The target is a phosphoesterase from an Armatimonadota bacterium, possibly just one domain of it: MKIGIMADSHDNLPKIRAAMELFAREGVGLILHAGDFVAPFAVRAMHGAPCRVLAVFGNNDGERVGLAKAFEAIGEVHPRIATAEVDGKRIGMVHQDELVAPIAAGNAFDLLVYGHTHRLDIRREGQTLIINPGEVGGWLTAKCTLVTLDTEQMEPKVWEV

The starting binder is a nanobody (VHH): QVQLQESGGGLVQAGGSLRLSCAASGTTISSNWTGWYRQAPGKEREFVATIHGSEYIYYADSVKGRFTISRDNAKNTVYLQMNSLKPEDTAVYYCAVTTYGRNIRQYWGQGTQVTVSS

Modelled complex:
Amino acid sequence: MKIGIMADSHDNLPKIRAAMELFAREGVGLILHAGDFVAPFAVRAMHGAPCRVLAVFGNNDGERVGLAKAFEAIGEVHPRIATAEVDGKRIGMVHQDELVAPIAAGNAFDLLVYGHTHRLDIRREGQTLIINPGEVGGWLTAKCTLVTLDTEQMEPKVWEV
Amino acid sequence: QVQLQESGGGLVQAGGSLRLSCAASGTTISSNWTGWYRQAPGKEREFVATIHGSEYIYYADSVKGRFTISRDNAKNTVYLQMNSLKPEDTAVYYCAVTTYGRNIRQYWGQGTQVTVSS
């Protein structure tokens, strides 16, 4: 199964819609959003999602009641960590980069997703594949990126939108 | 065991209509995300439409206004009504379901051929 991975979309509605279109074309069955949506209106722009969205809050997500309400239509958002199992692969997701090393050391996940830094990062720590998909927003780097992951091979692909 | 069976494909002239069906067993369509995808020869698979919950329906721009996704929960079946068909709609059409239980999985039907002649 393919999963879509995105973060740090920061109210960039055209790029959020482009991400949804790309994930649809790729046949993605779960979307992971590592936080920083920011406004509830940005989550409603994700209502074009082709599948369920699993998310965590980021440090810029202040309207949490409105965000959680907006997510009810398409999935769920968690305060600090989200977990899933996809094709038997254990998935963890946090926003803060500082949490990655201690969580990876625990060896609890096959995939660990994070955001916050706006920087693309794809690496392995032991058995754990670590992914920061970069930013959808493009405000810091001028590059709007997403990742798709085939859970059978655990092989990521980076997309610029 | 989840199984998806597409039907209703065939040959049709441009401007014509077809209705595709996807009968599901081993899962309940009303509690899952169900979609239609298509693949033309030599092209990548593309999204057509998805339905989830009671009223969330989404279409690819290329089919918006011409195609209608619907479902019958009692029959555990999803439909794609295709109107104003064009030669560029020629493809194998696939039904897909993603189940969001403890272990998330995606299932695909075998596909049904749609051929639109000019």

The site on the target is largely loop: residues 27–29, 48–52 and 87–88, plus Met1. Strands contribute Leu30 and residues 84–86, and helices add Ala24, His47, Ala73 and Ile74. The binder's CDR1 and CDR2 lie around target Pro50, while CDR3 runs along target residues 85–87. Numbering is sequential along each chain, with no antibody scheme. All structures and binding changes here come from a computational model's assessment of predicted interfaces, not from measurement.

## Mutant 1

The binder gets leucine in place of Trp33, lysine in place of Arg102 and histidine in place of Gln106. Trp33 covers target Pro50, Cys51, Arg52 and Ile74, Arg102 grazes target Glu85, and Gln106 rests on target Met1.

Carrying these changes, the binder is predicted to attach far less firmly. The pose shifts and Leu33 reaches only target Gly29, so leucine may be a poor substitute for a broad ring.

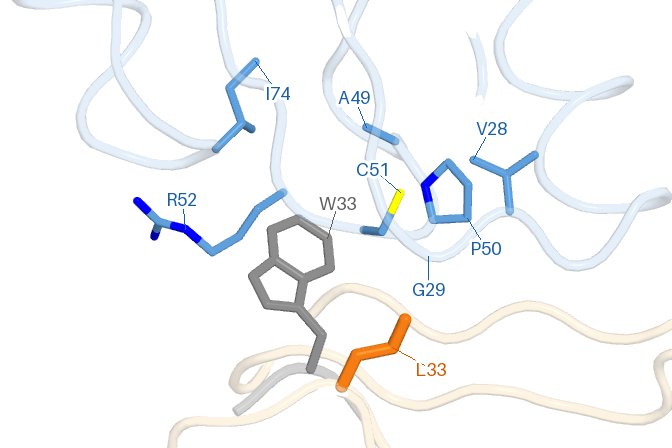
Leucine in place of Trp33 near target Gly29 and Pro50, with the old side chain gray, the new one orange and target residues blue. Dashes in these pictures mark polar contacts in a single prediction; the text goes by what most predictions agree on, which may be fewer bonds.

## Mutant 2

Next come phenylalanine in place of Tyr100, glutamate in place of Arg102 and asparagine in place of Ile104. Tyr100 hydrogen-bonds to the backbone of target Gly29 and Arg52. Ile104 sits against target Met1, Leu30 and Val86, pairing its backbone with target Glu85 and Asp87.

Predicted affinity falls far below the baseline's, and the model cannot place the binder reliably. Losing a hydroxyl, putting an acid near target Glu85 and making a hydrophobic contact polar could each contribute.

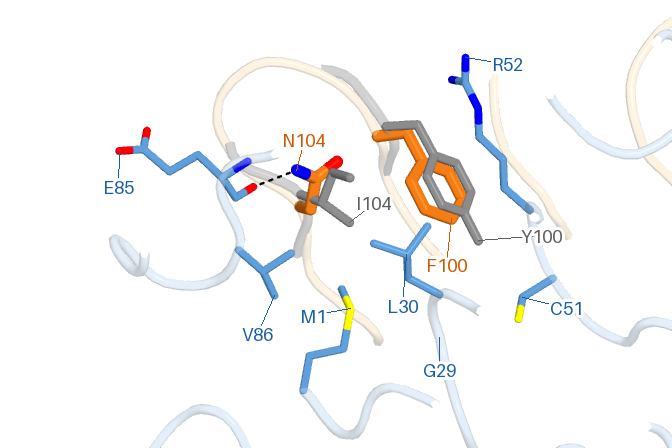
Asparagine at 104 and phenylalanine at 100, with target Gly29, Leu30, Arg52 and Val86.

## Mutant 3

This mutant has tyrosine in place of Trp33, isoleucine in place of Thr98 and aspartate in place of Asn103. Thr98 touches target Gly29, and Asn103 hydrogen-bonds to the backbone of target Asp87 and Gly88.

Computed binding is diminished. The pose moves, bringing Tyr33 to target Val28 and Ile98 to target Met1. Asp103 loses those hydrogen bonds and sits near target Glu85, where repulsion seems likely.

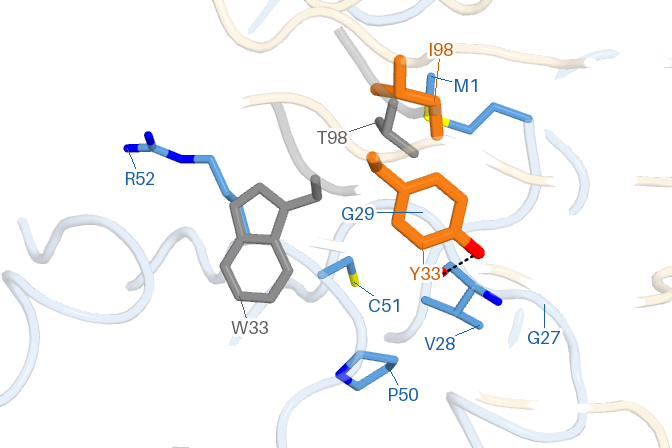
Tyrosine at 33 and isoleucine at 98, with target Met1, Val28, Gly29 and Pro50.

## Mutant 4

Tyrosine in place of Trp33, the ring over target Pro50, now comes with histidine in place of Arg102, at the edge of target Glu85.

This form is expected to grip about as tightly as the baseline, which stays. Tyr33 keeps target Pro50, Cys51 and Arg52, and His102 hydrogen-bonds to target Glu85. Tyrosine looks tolerable, pointing suspicion at the other changes in mutant 3.

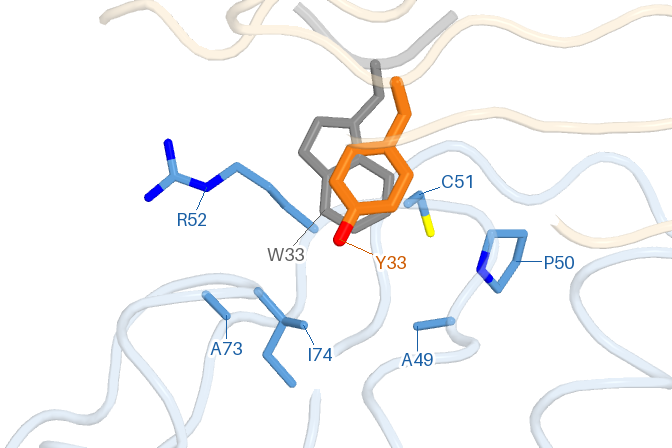
Tyrosine in place of Trp33 beside target Pro50, Cys51 and Arg52.

## Mutant 5

Here we have valine in place of His52, serine in place of Asn103 and valine in place of Ile104. His52 leans on target Ile74, and the other two hold the target's 85–88 stretch.

The prediction is that this mutant binds less avidly than the baseline. Val52 finds no lasting contact, Ser103 bonds to target Glu85 instead, and Val104 loses target Leu30 and the pairing with Asp87. The shorter side chains probably fall short of their partners.

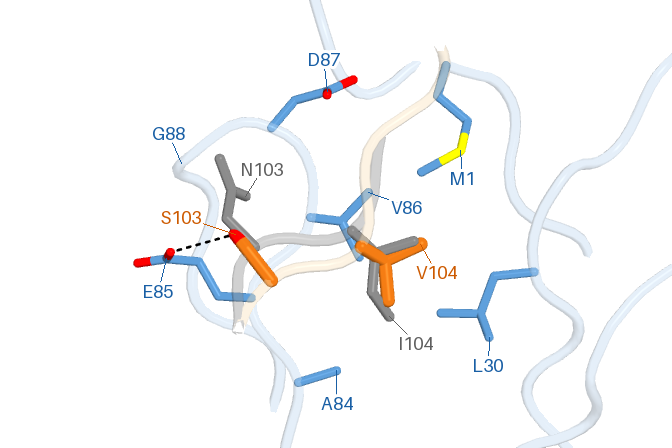
Valine at 104 and serine at 103, with target Leu30, Glu85, Val86 and Asp87.

## Mutant 6

The changes are serine in place of Tyr58 and arginine in place of Gln106. Tyr58 lies on target His47 and Gly48, bonding to the former's backbone, while Gln106 touches target Met1.

With this pair, the binder is predicted to attach more firmly, and it becomes the baseline. Ser58 makes only glancing contact, but Arg106 adds a hydrogen bond to the backbone of target Gly27. A long donor suits exposed carbonyls, though either change could be responsible.

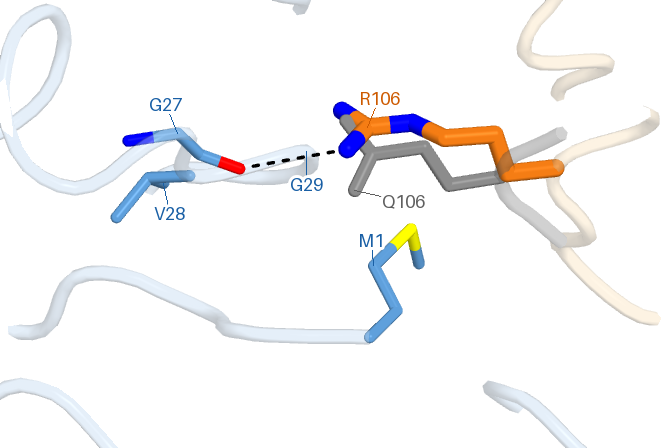
Arginine in place of Gln106, with target Met1, Gly27 and Val28.

## Mutant 7

The binder takes isoleucine in place of Ser31, tyrosine in place of Trp33 and phenylalanine in place of Tyr56. Ser31 has no stable contact, Trp33 spans target residues 49–52, and Tyr56 lies against target His47, Ala73 and Ile74.

Modelled affinity rises above the baseline's, so all three carry forward. Ile31 stays unengaged, Phe56 keeps the same partners and Tyr33 retains only target Arg52. Binder His52 gains a bond to the backbone of target Ala49, but the contacts offer no clear explanation.

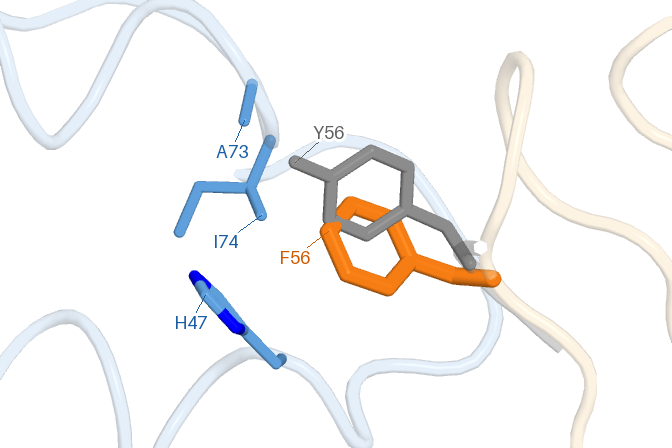
Phenylalanine in place of Tyr56, with target His47, Ala73 and Ile74.

## Mutant 8

Now it is tryptophan in place of Tyr33 and aspartate in place of Arg106. Tyr33 touches target Arg52, and Arg106 bonds to the backbone of target Gly27 and Val28.

Predicted binding is greatly diminished. Trp33 regains broad packing, but Asp106 loses both bonds and sits near target Asp87. Since tryptophan served in earlier baselines, the acid is the likelier cause.

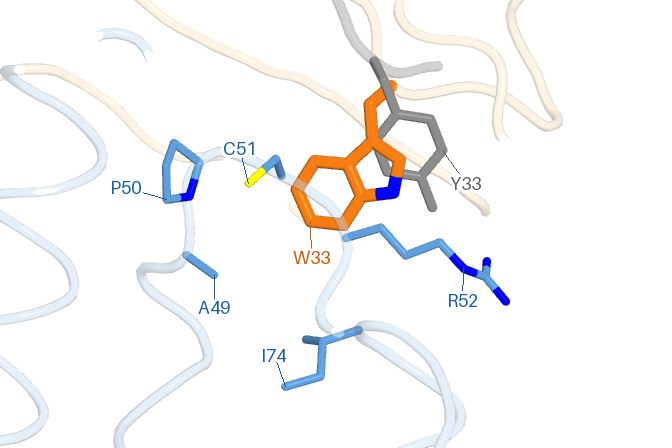
Tryptophan in place of Tyr33, with target Pro50, Cys51, Arg52 and Ile74.

## Mutant 9

This one has glycine in place of Ser54, tyrosine in place of Ser58 and valine in place of Asn103. Ser54 is unengaged, Ser58 bonds to the backbone of target Gly48, and Asn103 to that of target Asp87 and Gly88.

This form is expected to grip less tightly. Tyr58 packs widely, yet binder Phe56 leaves target Ala73 and Ile74. Valine's side chain cannot hydrogen-bond, and binder Ile104 also loses its pairing with target Asp87, suggesting that CDR3 loosens.

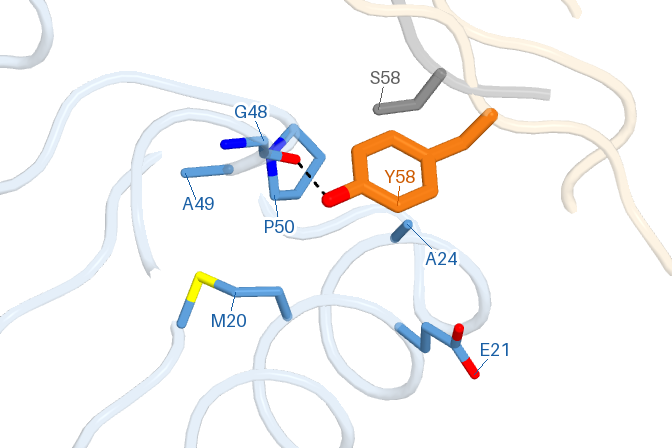
Tyrosine in place of Ser58, with target Ala24, Gly48, Ala49 and Pro50.

## Mutant 10

CDR3 receives leucine in place of Thr98, leucine in place of Asn103 and arginine in place of Ile104. Thr98 brushes target Met1 and Gly29, while Asn103 and Ile104 hold the target's 85–88 stretch.

By prediction, this mutant binds far less avidly than the baseline, and no dependable pose emerges. The chemistry is plausibly backwards, with hydrocarbon facing polar backbone and a charge facing target Leu30 and Val86.

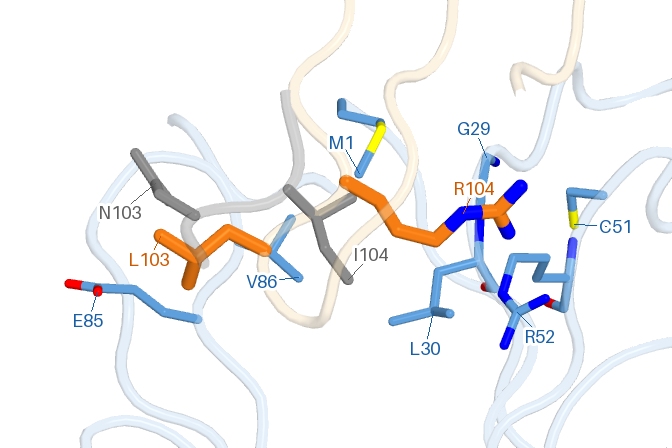
Arginine at 104 and leucine at 103, laid onto the baseline's pose near target Leu30, Glu85 and Val86.

## Mutant 11

We have leucine in place of Thr50, leucine in place of Ser58 and methionine in place of Ile104. Thr50 grazes target Pro50, Ser58 bonds to target Gly48, and Ile104 covers target Met1, Leu30 and Val86.

Carrying these, the binder is predicted to attach about as firmly, and the baseline stands. Both leucines settle on target Pro50. Met104 touches target Leu30, Ala84 and Val86 with its backbone pairing intact, apparently supplying the hydrophobic reach needed.

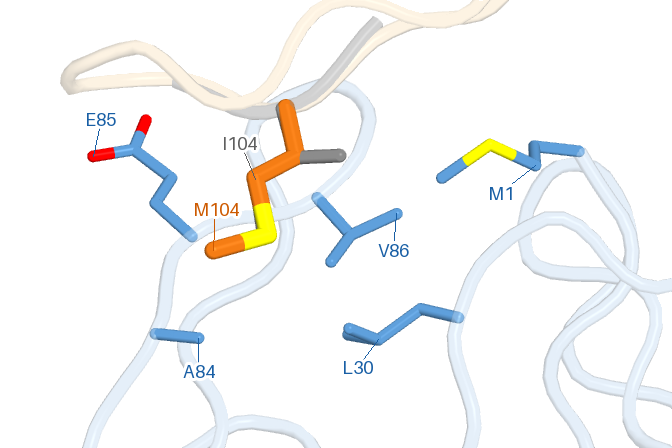
Methionine in place of Ile104, with target Leu30, Ala84 and Val86.

## Mutant 12

CDR2 gets asparagine in place of His52, tyrosine in place of Phe56 and threonine in place of Ile57. His52 touches target Ala49 and Pro50, Phe56 lies on target His47, Ala73 and Ile74, and Ile57 has no regular partner.

Computed affinity stands above the baseline's, and this mutant takes over. Asn52 bonds to the backbone of target Ala73, Tyr56 keeps the ring's contacts, and Thr57 skims target His47 and Gly48. Binder Tyr33 regains target Pro50 and Cys51, so the loops may seat better together.

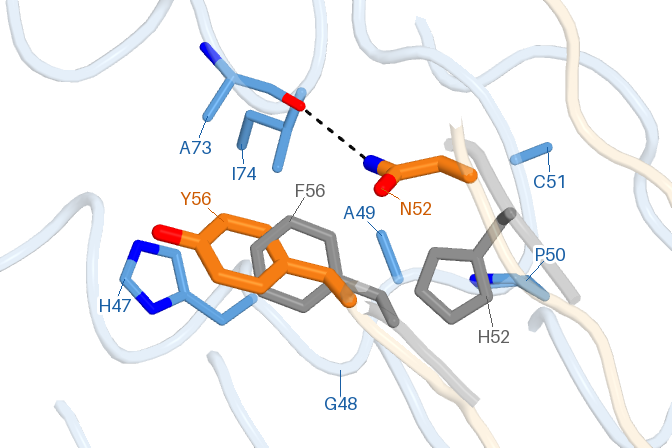
Asparagine at 52 and tyrosine at 56, with target His47, Pro50, Ala73 and Ile74.

## Mutant 13

The changes are methionine in place of Asn52, asparagine in place of Ile104 and leucine in place of Arg106. Asn52 and Arg106 bond to target backbone, at Ala73 and Gly27–Val28 respectively, and Ile104 rests on target Leu30 and Val86.

Predicted binding drops sharply, leaving no trustworthy pose. A polar residue at 104 is again suspect, but two hydrogen-bonding side chains go with it.

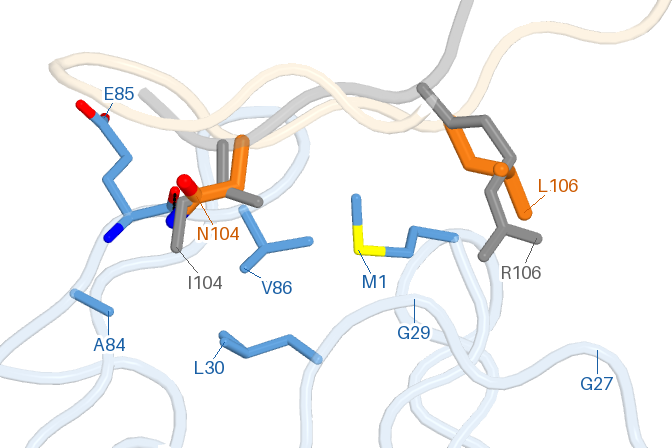
Asparagine at 104 and leucine at 106, with target Gly27, Leu30 and Val86.

## Mutant 14

Next are tyrosine in place of Thr50 and glutamine in place of Ser58. The old residues bond to the backbone of target Pro50 and Gly48, respectively.

This form is expected to grip less tightly. Tyr50 spreads over target Ala24, Ala49 and Pro50 and takes over the Gly48 bond, while Gln58 only brushes target Glu21. The extra packing seemingly fails to repay the loss of two compact hydrogen-bonding residues.

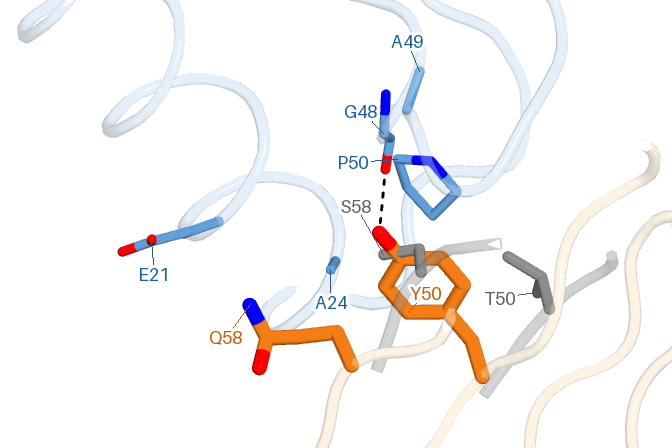
Tyrosine at 50 and glutamine at 58, with target Glu21, Ala24, Gly48 and Pro50.

## Mutant 15

The binder gets phenylalanine in place of Tyr33, tryptophan in place of Ser58 and histidine in place of Thr98. Tyr33 bonds to the backbone of target Cys51, Ser58 to that of target Gly48, and Thr98 grazes target Met1 and Gly29.

The model predicts much less avid binding than the baseline's. Phe33 keeps its packing but loses the bond. Trp58 contacts target residues 47–50, yet binder Thr50 loses its hydrogen bond and Tyr56 leaves target Ile74, so the large ring may disturb its neighbors.

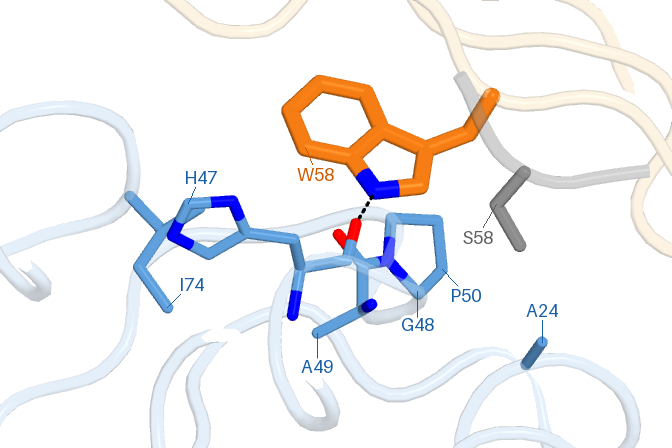
Tryptophan in place of Ser58, with target His47, Gly48, Ala49 and Pro50.

## Mutant 16

This mutant has histidine in place of Tyr56, histidine in place of Arg102 and asparagine in place of Arg105. Tyr56 covers target His47, Ala73 and Ile74, and the arginines lightly touch target Glu85 and Asp87.

With these, the binder is predicted to attach less firmly. His56 misses target Ile74, Asn105 disengages, and binder residues 103 and 104 lose their bonds to target residues 87–88. Less positive charge beside these acids may loosen CDR3, although His102 was tolerated in mutant 4.

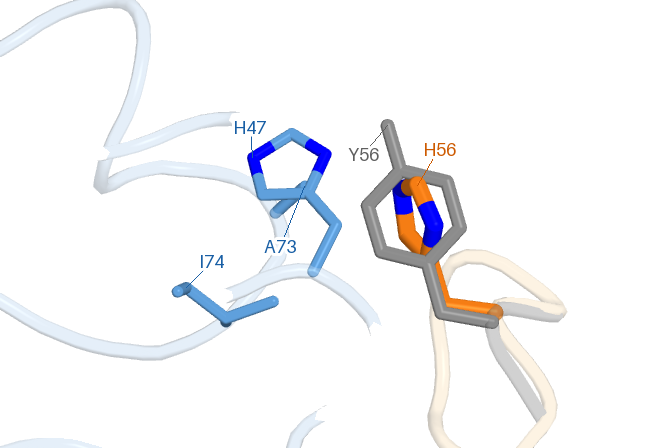
Histidine in place of Tyr56, with target His47, Ala73 and Ile74.

## Mutant 17

Here it is phenylalanine in place of Tyr56, proline in place of Ser58 and leucine in place of Arg106. Tyr56 rests on target His47, Ala73 and Ile74, while Ser58 and Arg106 bond to target backbone.

Modelled affinity lies far below the baseline's. Phe56 keeps only target His47, and Pro58 and Leu106 merely touch target Gly48 and Met1. Phenylalanine served at 56 before, so the lost hydrogen bonds are the likelier cause.

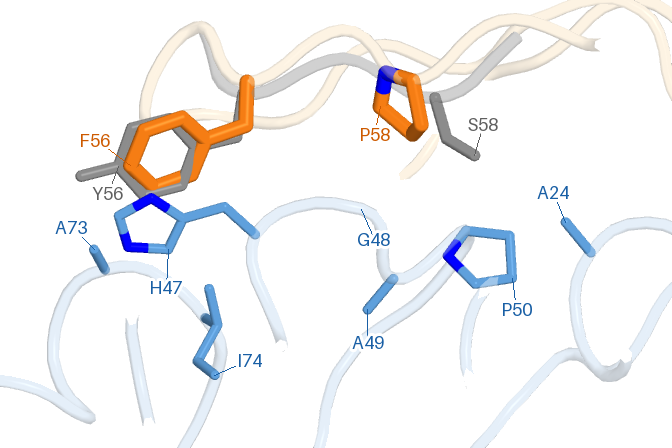
Phenylalanine at 56 and proline at 58, with target His47, Gly48, Ala73 and Ile74.

## What the target wants

The best design is mutant 12, with a confidently modelled interface and predicted binding far better than at the start. It differs from the starting binder by Ile31, Tyr33, Asn52, Thr57, Ser58 and Arg106: QVQLQESGGGLVQAGGSLRLSCAASGTTISINYTGWYRQAPGKEREFVATINGSEYTSYADSVKGRFTISRDNAKNTVYLQMNSLKPEDTAVYYCAVTTYGRNIRRYWGQGTQVTVSS

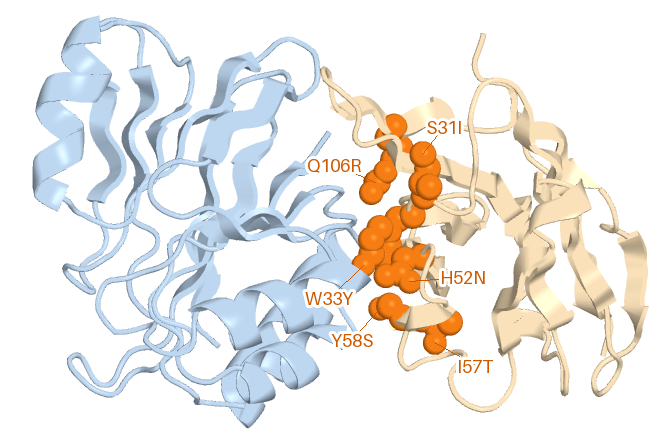
The final complex, with the target pale blue, the binder pale orange and side chains that differ from the start as orange spheres.

Because changes always come in groups, the preferences at single positions are inferences. The predictions favor hydrogen bonds to exposed target backbone, supported by a few hydrophobic contacts. In the binder's CDR3, that means isoleucine or methionine at 104 against target Leu30 and Val86, asparagine at 103 for target Asp87 and Gly88, and arginine at 106 for target Gly27 and Val28. Tyr100, bonding to target Gly29 and Arg52, is worth keeping.

Elsewhere on the binder they favor tyrosine, or possibly tryptophan, at 33 over target residues 50–52, and tyrosine or phenylalanine at 56 against target His47, Ala73 and Ile74. Compact polar residues at 50, 52 and 58 suit the backbone of target Pro50, Ala73 and Gly48, though leucines at 50 and 58 appear tolerable.

They argue against acids near target Glu85 and Asp87, polar or shorter side chains at binder position 104, larger ones at 98, and big rings at 50 or 58, where extra contacts bring no predicted gain.